User: The target is a SnoaL-like domain-containing protein from Nocardia, possibly just one domain of it: MGTTPIEPRALTEREIGVVTRLLSAGAAGSADYLAQIPSARIIATWGAGSPSVDVVVSAASATASGVTDGIFASGGVTDRAGAPIGEVMLWVEHGRLSAIEYAWYTDARPTSLPDPAQIEV

The starting binder is a nanobody: QVQLVESGGGLVQAGGSLRLSCAASGNFAEVVIVGWYRQTPGSQRELVATIVYINGRQAGNTNYVDSVKGRFTISGDNAKNTVYLQMSSLKPEDTAVYYCNLYQVDIDTVSVGDYWGQGTQVTVSS

This is the structural model for those sequences.
């Protein structure tokens, strides 16, 4: 799936909530990534209308140390009945937030990230 | 809501020290990110240092922009709801208005607060 560049924008409250939920689980390095949220920007979506996005953080921001690139944190997503409906993943690269990914198990692609309360951490 | 009051700025000779304070009051969310920023005329505000709290306890390490590492220290006093910026080995280049920022996320309601103080002038004479 290709990416669709957009006019750079701040994270929405939903995007912030998902990232914060994943990071509040307390893995080593999470606080460094939390500190990046205020300056983080969305620069692309993973296809038109996709809730999955590319993130950039200012080069002047402090970087997280001691962590490898890739999926830093993830959580399963459930509906009201507790059935699994997807998974969210927080990607990092060179000590910076780099993407929010929502993988879904439902028939249709969701148009927004899940409610943070639906994410199991 | 959150209110921030900065204090501690002033005039100091190069090589000197100052301690800035940011007293916070109001209702705090589960995740609180406090930053010191600075701004010179004609420039954007730049981040100087950050400290993160989760449920009122400092999470992880403090972070600094490279130009102040080893000279500035951010710290907090939970009993006073106050965050400090201890500045030492000050240089004329550190002259700016310093702002405290409190950015918070209520995980349960998915709400964000982004609060700024009025700023405090720091002037470093050569």
């Amino acid at each position: 799936m290709g990416t669709t560049p957009i006019e750079p924008r701040a994270l929405t409250e939903r995007e912030i909530g998902v990232v914060t939920r994943l990071l509040s689980a307390g893995a080593a390095g999470s606080a460094d990534y939390l500190a990046q949220i205020p300056s983080a920007r969305i620069i692309a979506t993973w296809g038109a209308g996709s809730p999955s996005v590319d993130v950039v953080v200012s080069a002047a921001s402090a970087t997280a140390s001691g962590v490898t690139d890739g999926i830093f944190a993830s959580g399963g997503v459930t509906d009201r009945a507790g059935a699994p409906i997807g998974e969210v993943m927080l990607w990092v690269e060179h000590g910076r937030l780099s993407a929010i990914e929502y993988a879904w198990y439902t028939d249709a692609r969701p148009t927004s990230l899940p409610d943070p309360a639906q994410i199991e951490v | 809501q959150v209110q921030l009051v900065e204090s501690g700025g002033g005039l100091v000779q190069a090589g000197g020290s100052l301690r800035l304070s940011c007293a916070a009051s109001g209702n705090f969310a589960e995740v609180v990110i406090v930053g010191w920023y600075r701004q010179t005329p004609g420039s954007q505000r730049e981040l100087v240092a950050t400290i993160v709290y989760i449920n009122g306890r400092q999470a992880g390490n403090t972070n600094y922009v490279d130009s102040v590492k080893g000279r500035f220290t951010i710290s907090g006093d939970n009993a006073k709801n106050t965050v400090y910026l201890q500045m030492s080995s000050l240089k004329p280049e550190d002259t700016a208005v310093y702002y405290c920022n409190l950015y918070q996320v209520d995980i349960d309601t998915v709400s964000v607060g982004d609060y700024w103080g009025q700023g405090t002038q720091v002037t470093v004479s050569s």

How does it sit?

Reply: Every structure and outcome here is computed, and none is measured. With each chain numbered sequentially, the binder's V31 and I33 in CDR1 and V52 and I54 in CDR2 cover a helical patch formed by target A31, L34, A35 and P38. In CDR3, Y103 meets target I37 and P38, while V105, I107 and V112 follow the target helix from E13 to R21.

User: Say we engineer V52I/Y103Q into the binder. V52 touches target A31, L34 and A35, and Y103 target I37 and P38. Gain, loss, or no real change?

Reply: A large predicted loss. No reliable pose emerges. Losing the aromatic ring may be responsible, but neither mutation is isolated.

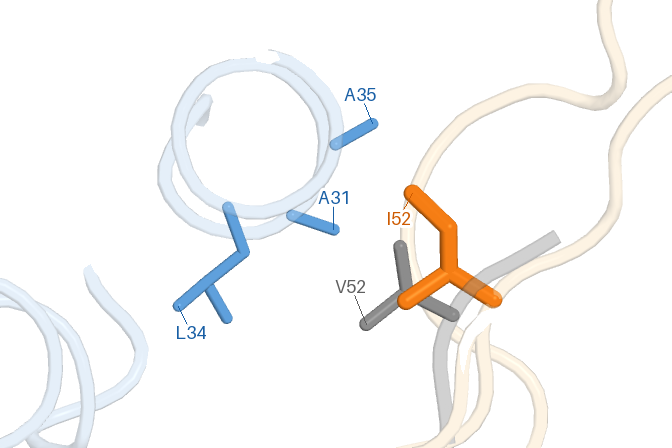
V52I beside target A31, L34 and A35, with the old side chain gray, the new one orange and target residues blue. In every panel, a dashed line is a polar contact in that particular model; the discussion ignores those that don't recur across predictions.

User: How does I33Y/I107N compare with the current lead, still the starting design? I33 contacts target L34 and P38, and I107 target T20 and R21.

Reply: Its predicted affinity falls far short. The binder cannot be placed confidently, perhaps because of added bulk at 33, lost hydrophobic surface at 107, or both.

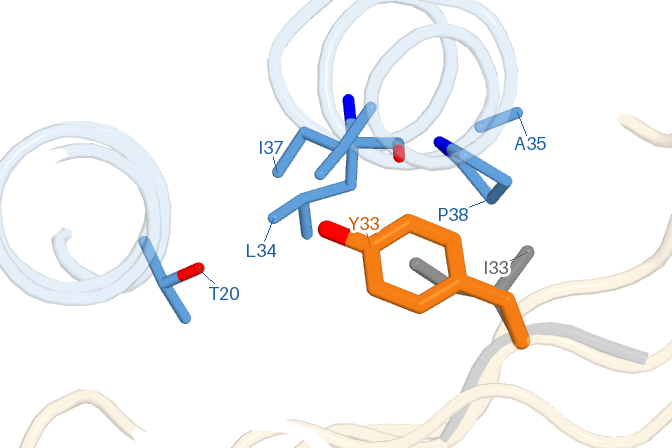
I33Y laid onto the earlier pose, near target L34, A35 and P38.

User: How does V105L/I107H fare? V105 rests on target I16 and T20, and I107 on target T20 and R21.

Reply: It is predicted to fare worse. The pose changes: L105 meets target R41, while H107 touches target A60 and makes a backbone hydrogen bond with target S58. The new pair may fit the original helix poorly.

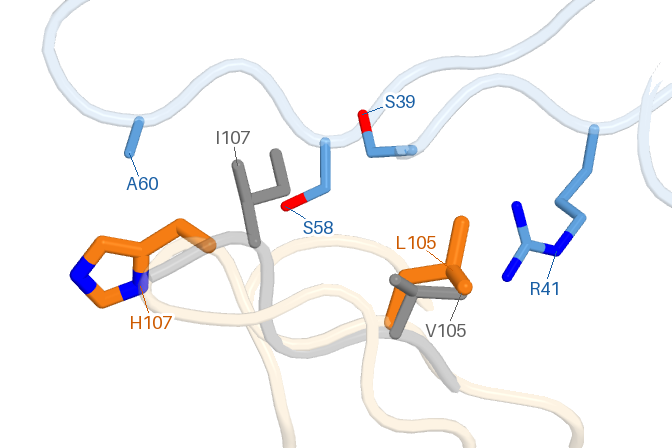
V105L/I107H near target R41, S58 and A60, with the old binder laid onto the new pose.

User: Suppose we make T50I/V105F, where T50 grazes target A35 and V105 contacts target I16 and T20. Gain, loss, or neither?

Reply: A predicted loss. I50 settles against target A35, and F105 adds target G17 to the valine's partners. These contacts don't explain the decline, though a ring may be too bulky at 105.

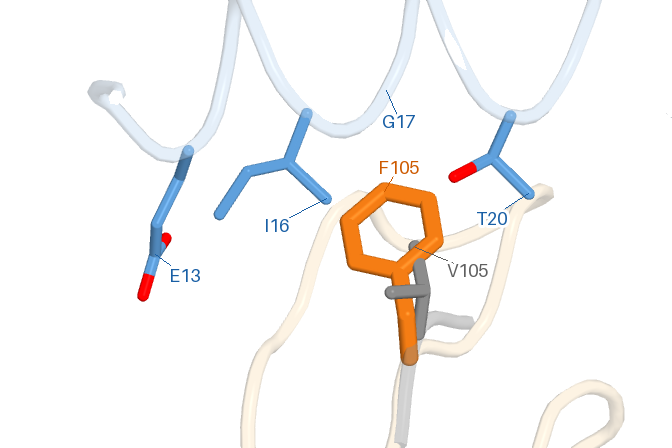
V105F beside target I16, G17 and T20.

User: How does I33Y/Y103T compare? Both original residues touch target P38, with I33 also on target L34 and Y103 on target I37.

Reply: It falls far below the current lead in the predictions, with no dependable pose. Enlarging one side chain and shrinking the other may spoil the fit around target P38.

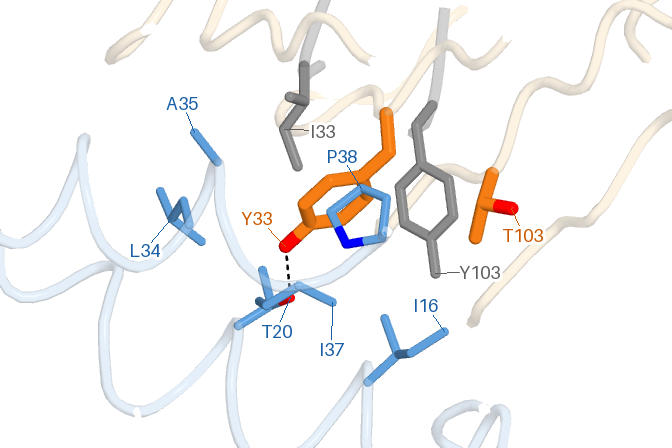
I33Y/Y103T near target L34, I37 and P38.

User: How does Y103H/V105I fare, given Y103 on target I37 and P38, and V105 on target I16 and T20?

Reply: Worse, as modelled. I105 keeps both partners, but H103 loses target I37. Binder V31 also leaves target T20, and binder V52 leaves target L34. The smaller, more polar histidine may cover this hydrophobic patch less well.

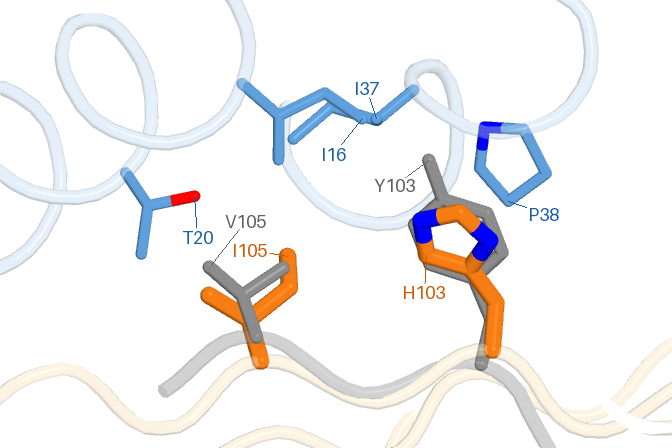
Y103H/V105I with target I16, T20, I37 and P38.

User: Say we introduce I54W, where I54 leans on target L34. Gain, loss, or no real change?

Reply: No real change is predicted. W54 keeps target L34 and reaches target L23 and S24, while binder V31 loses target T20. These effects may cancel, and the mutation is not kept.

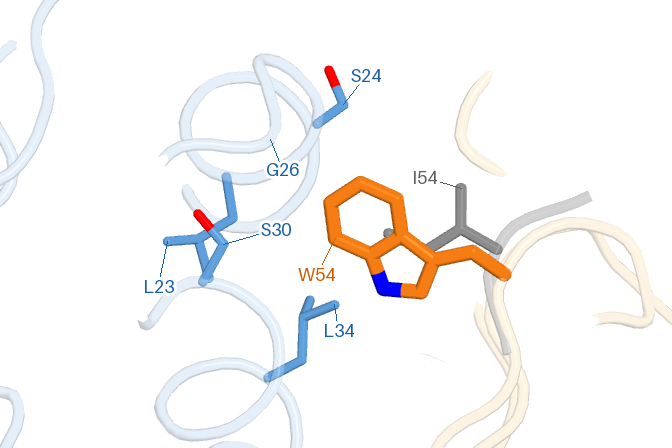
I54W near target L23, S24 and L34.

User: How does S111T/D114N compare? S111 only brushes target E13, and D114 has no lasting target contact.

Reply: This mutant is expected to fall far short, and its pose is uncertain. Direct contacts don't explain that; the original residues might help shape CDR3.

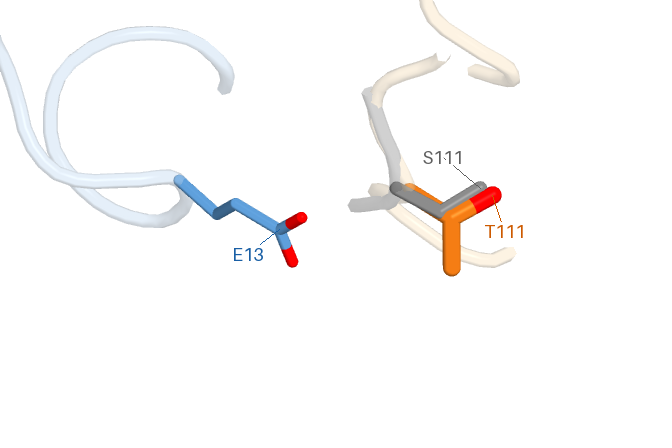
S111T laid onto the earlier pose, beside target E13.

User: How does I107K fare alone? I107 lies against target T20 and R21.

Reply: Far worse in the predictions, with no convincing placement. Lysine replaces a branched hydrophobic side chain and brings positive charge near target R21, so lost packing and repulsion are both plausible.

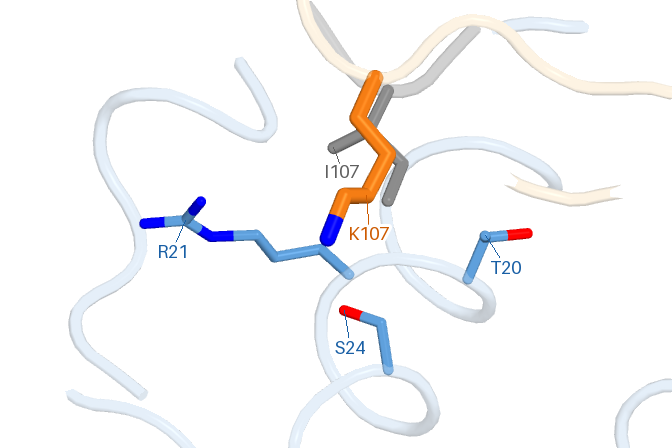
I107K laid onto the earlier pose, near target T20, R21 and S24.

User: Suppose we make Y103F/S111D. Y103 sits on target I37 and P38, and S111 skims target E13. Gain, loss, or neither?

Reply: A predicted gain, making this the current lead. F103 keeps both partners, while D111 lies near the like charge of target E13. Shedding the hydroxyl may suit the hydrophobic patch enough to outweigh that repulsion, although neither mutation is tested alone.

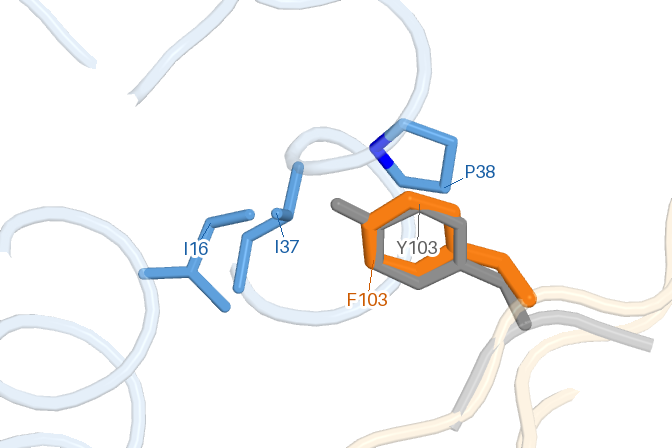
Y103F with target I16, I37 and P38.

User: How does adding V31I/V105I compare with that lead? There V31 touches target L34, and V105 target I16 and T20.

Reply: It is predicted to outperform it, and both mutations carry forward. I31 contacts target L34, and I105 target I16. Binder N61 gains hydrogen bonds to target D32 and binder V110 meets target G17, while binder I33 and I107 lose target L34 and T20, respectively. The slightly larger side chains may reseat the interface favorably.

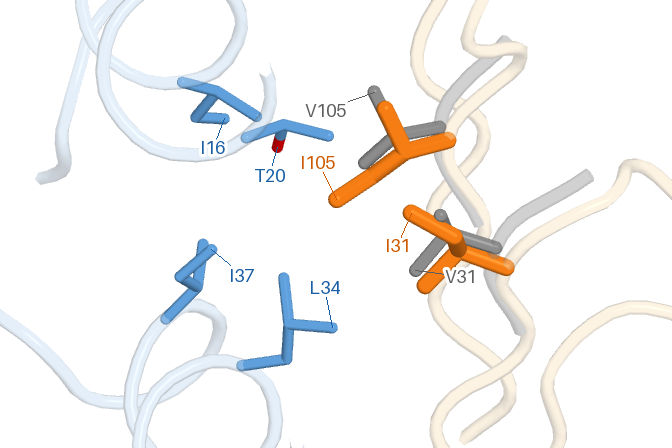
V31I/V105I near target I16, T20 and L34.

User: How does I33Y alone fare on this lead, where I33 rests on target A35 and P38?

Reply: Far worse, as computed, without a trustworthy pose. Tyrosine is probably too large here, which could also account for the earlier mutants containing it.

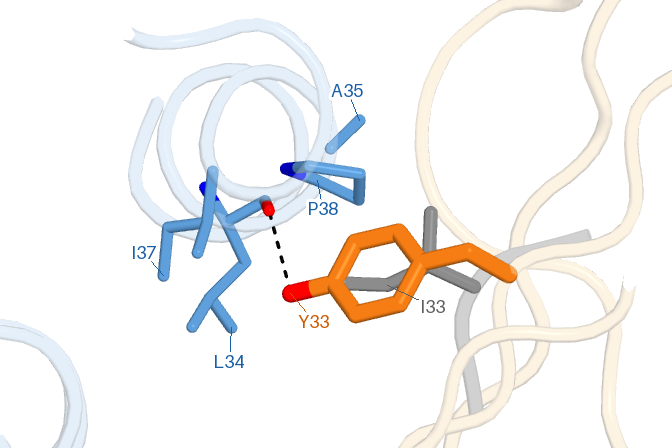
I33Y beside target L34, A35 and P38.

User: Say we engineer I54P/F103V. I54 lightly touches target A31 and L34, and F103 covers target I16, I37 and P38. Gain, loss, or no real change?

Reply: A large predicted loss. No clear binding arrangement appears. Proline may distort CDR2, and valine may leave the ring's space unfilled.

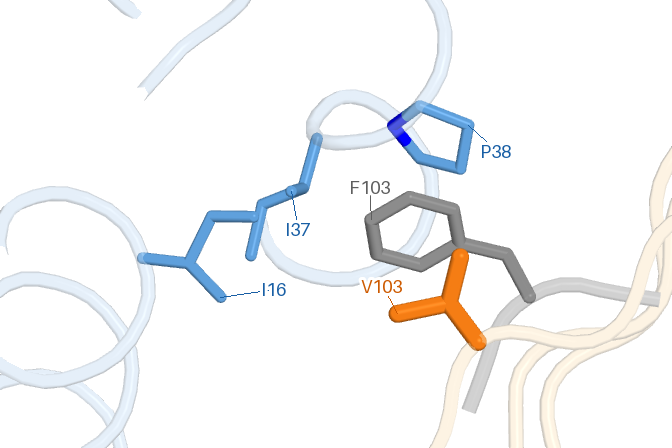
F103V near target I16, I37 and P38.

User: How does F103V/I105T compare? F103 has those same partners, and I105 touches target I16.

Reply: Its modelled affinity falls far short of the current lead's. V103 makes no stable contact, and T105 shifts to target T20. Binder L47 and V110 lose target S61 and G17, although binder V52 and I107 pick up target L34 and S24. Uncovering the hydrophobic patch around target I16 is the likely cost.

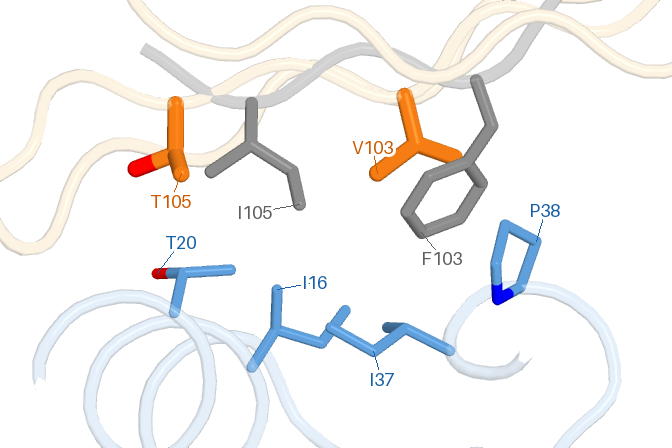
F103V/I105T with target I16, T20, I37 and P38.

User: How does I31Y/V110H fare? I31 contacts target L34, and V110 target G17.

Reply: It is expected to fare worse. Both keep their partners, with Y31 adding target T20 and H110 adding target P116. Binder I54 gains target L34, while binder L47 loses target S61. The contacts give no clear explanation.

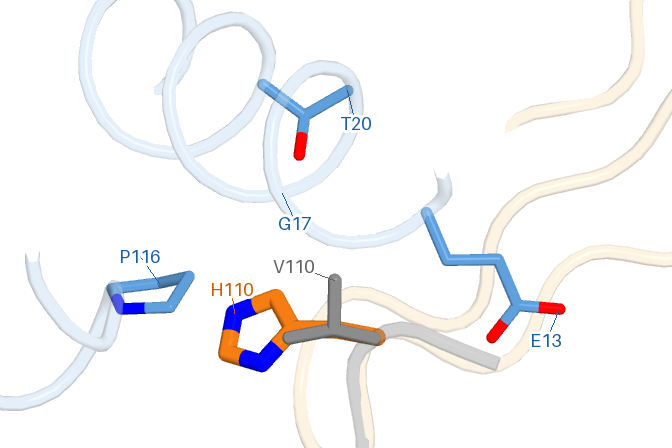
V110H near target G17, T20 and P116.

User: Suppose we make V110Y, replacing that valine on target G17. Gain, loss, or neither?

Reply: A predicted gain, and this mutant becomes the current lead. Y110 spans target G17, T20, R21 and P116, and binder V112 gains a backbone hydrogen bond to target E13. Glycine has no side chain, so it probably leaves room for a broad ring against the helix.

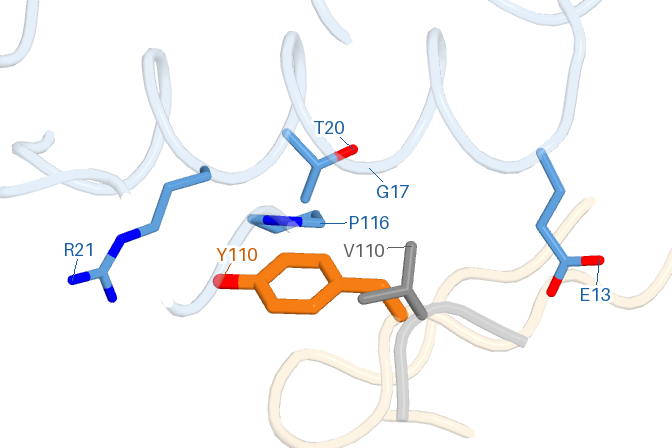
V110Y with target G17, T20, R21 and P116.

User: How does N101L/Y110Q compare? N101 grazes target P38, and Y110 has the contacts you just described.

Reply: It is predicted to fall far short. L101 still only brushes target P38, and Q110 keeps just target P116. Binder I105 loses a contact with target T20, and binder V112 its hydrogen bond to target E13. Removing the ring seems the likelier cause, though N101L may contribute.

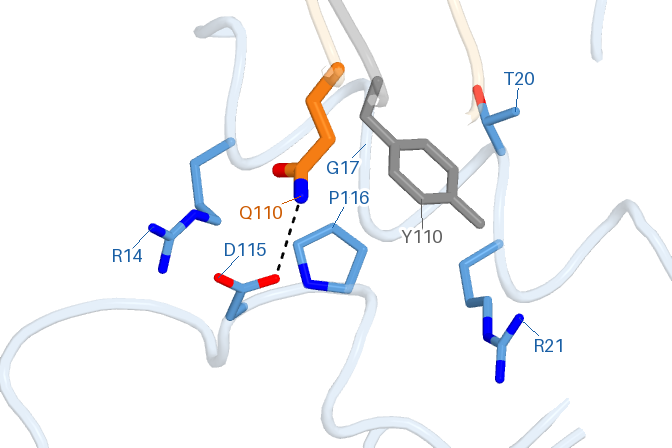
Y110Q near target G17, T20, R21 and P116.

User: Which design is best overall, and what does this target want?

Reply: The best carries V31I/Y103F/V105I/V110Y/S111D and is predicted to bind far better than the start: QVQLVESGGGLVQAGGSLRLSCAASGNFAEIVIVGWYRQTPGSQRELVATIVYINGRQAGNTNYVDSVKGRFTISGDNAKNTVYLQMSSLKPEDTAVYYCNLFQIDIDTYDVGDYWGQGTQVTVSS

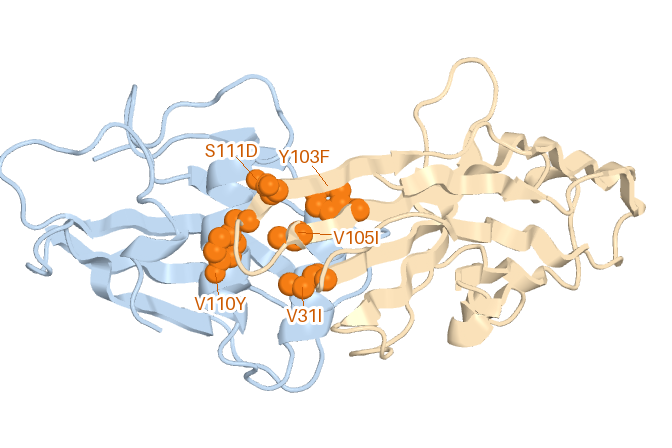
The final complex, with the target pale blue, the binder pale orange and side chains that differ from the start as orange spheres.

The predictions favor closely fitted hydrophobic side chains over the target's helices. In the binder, that means phenylalanine at 103 against target I16, I37 and P38, tyrosine at 110 over target G17, and compact branched residues at 31, 33, 52 and 105. Hydrogen bonds from binder N61 to target D32 and from binder V112 to target E13 complete the interface. Binder D111 is retained, but its own value is unknown.

They disfavor tyrosine at 33 and, on the starting design, lysine at 107. Paired mutations also suggest avoiding small or more polar residues at 103, glutamine at 110, and leucine or phenylalanine at 105. Extra contact alone is not enough, as tryptophan at 54 reaches more of the target with no predicted gain.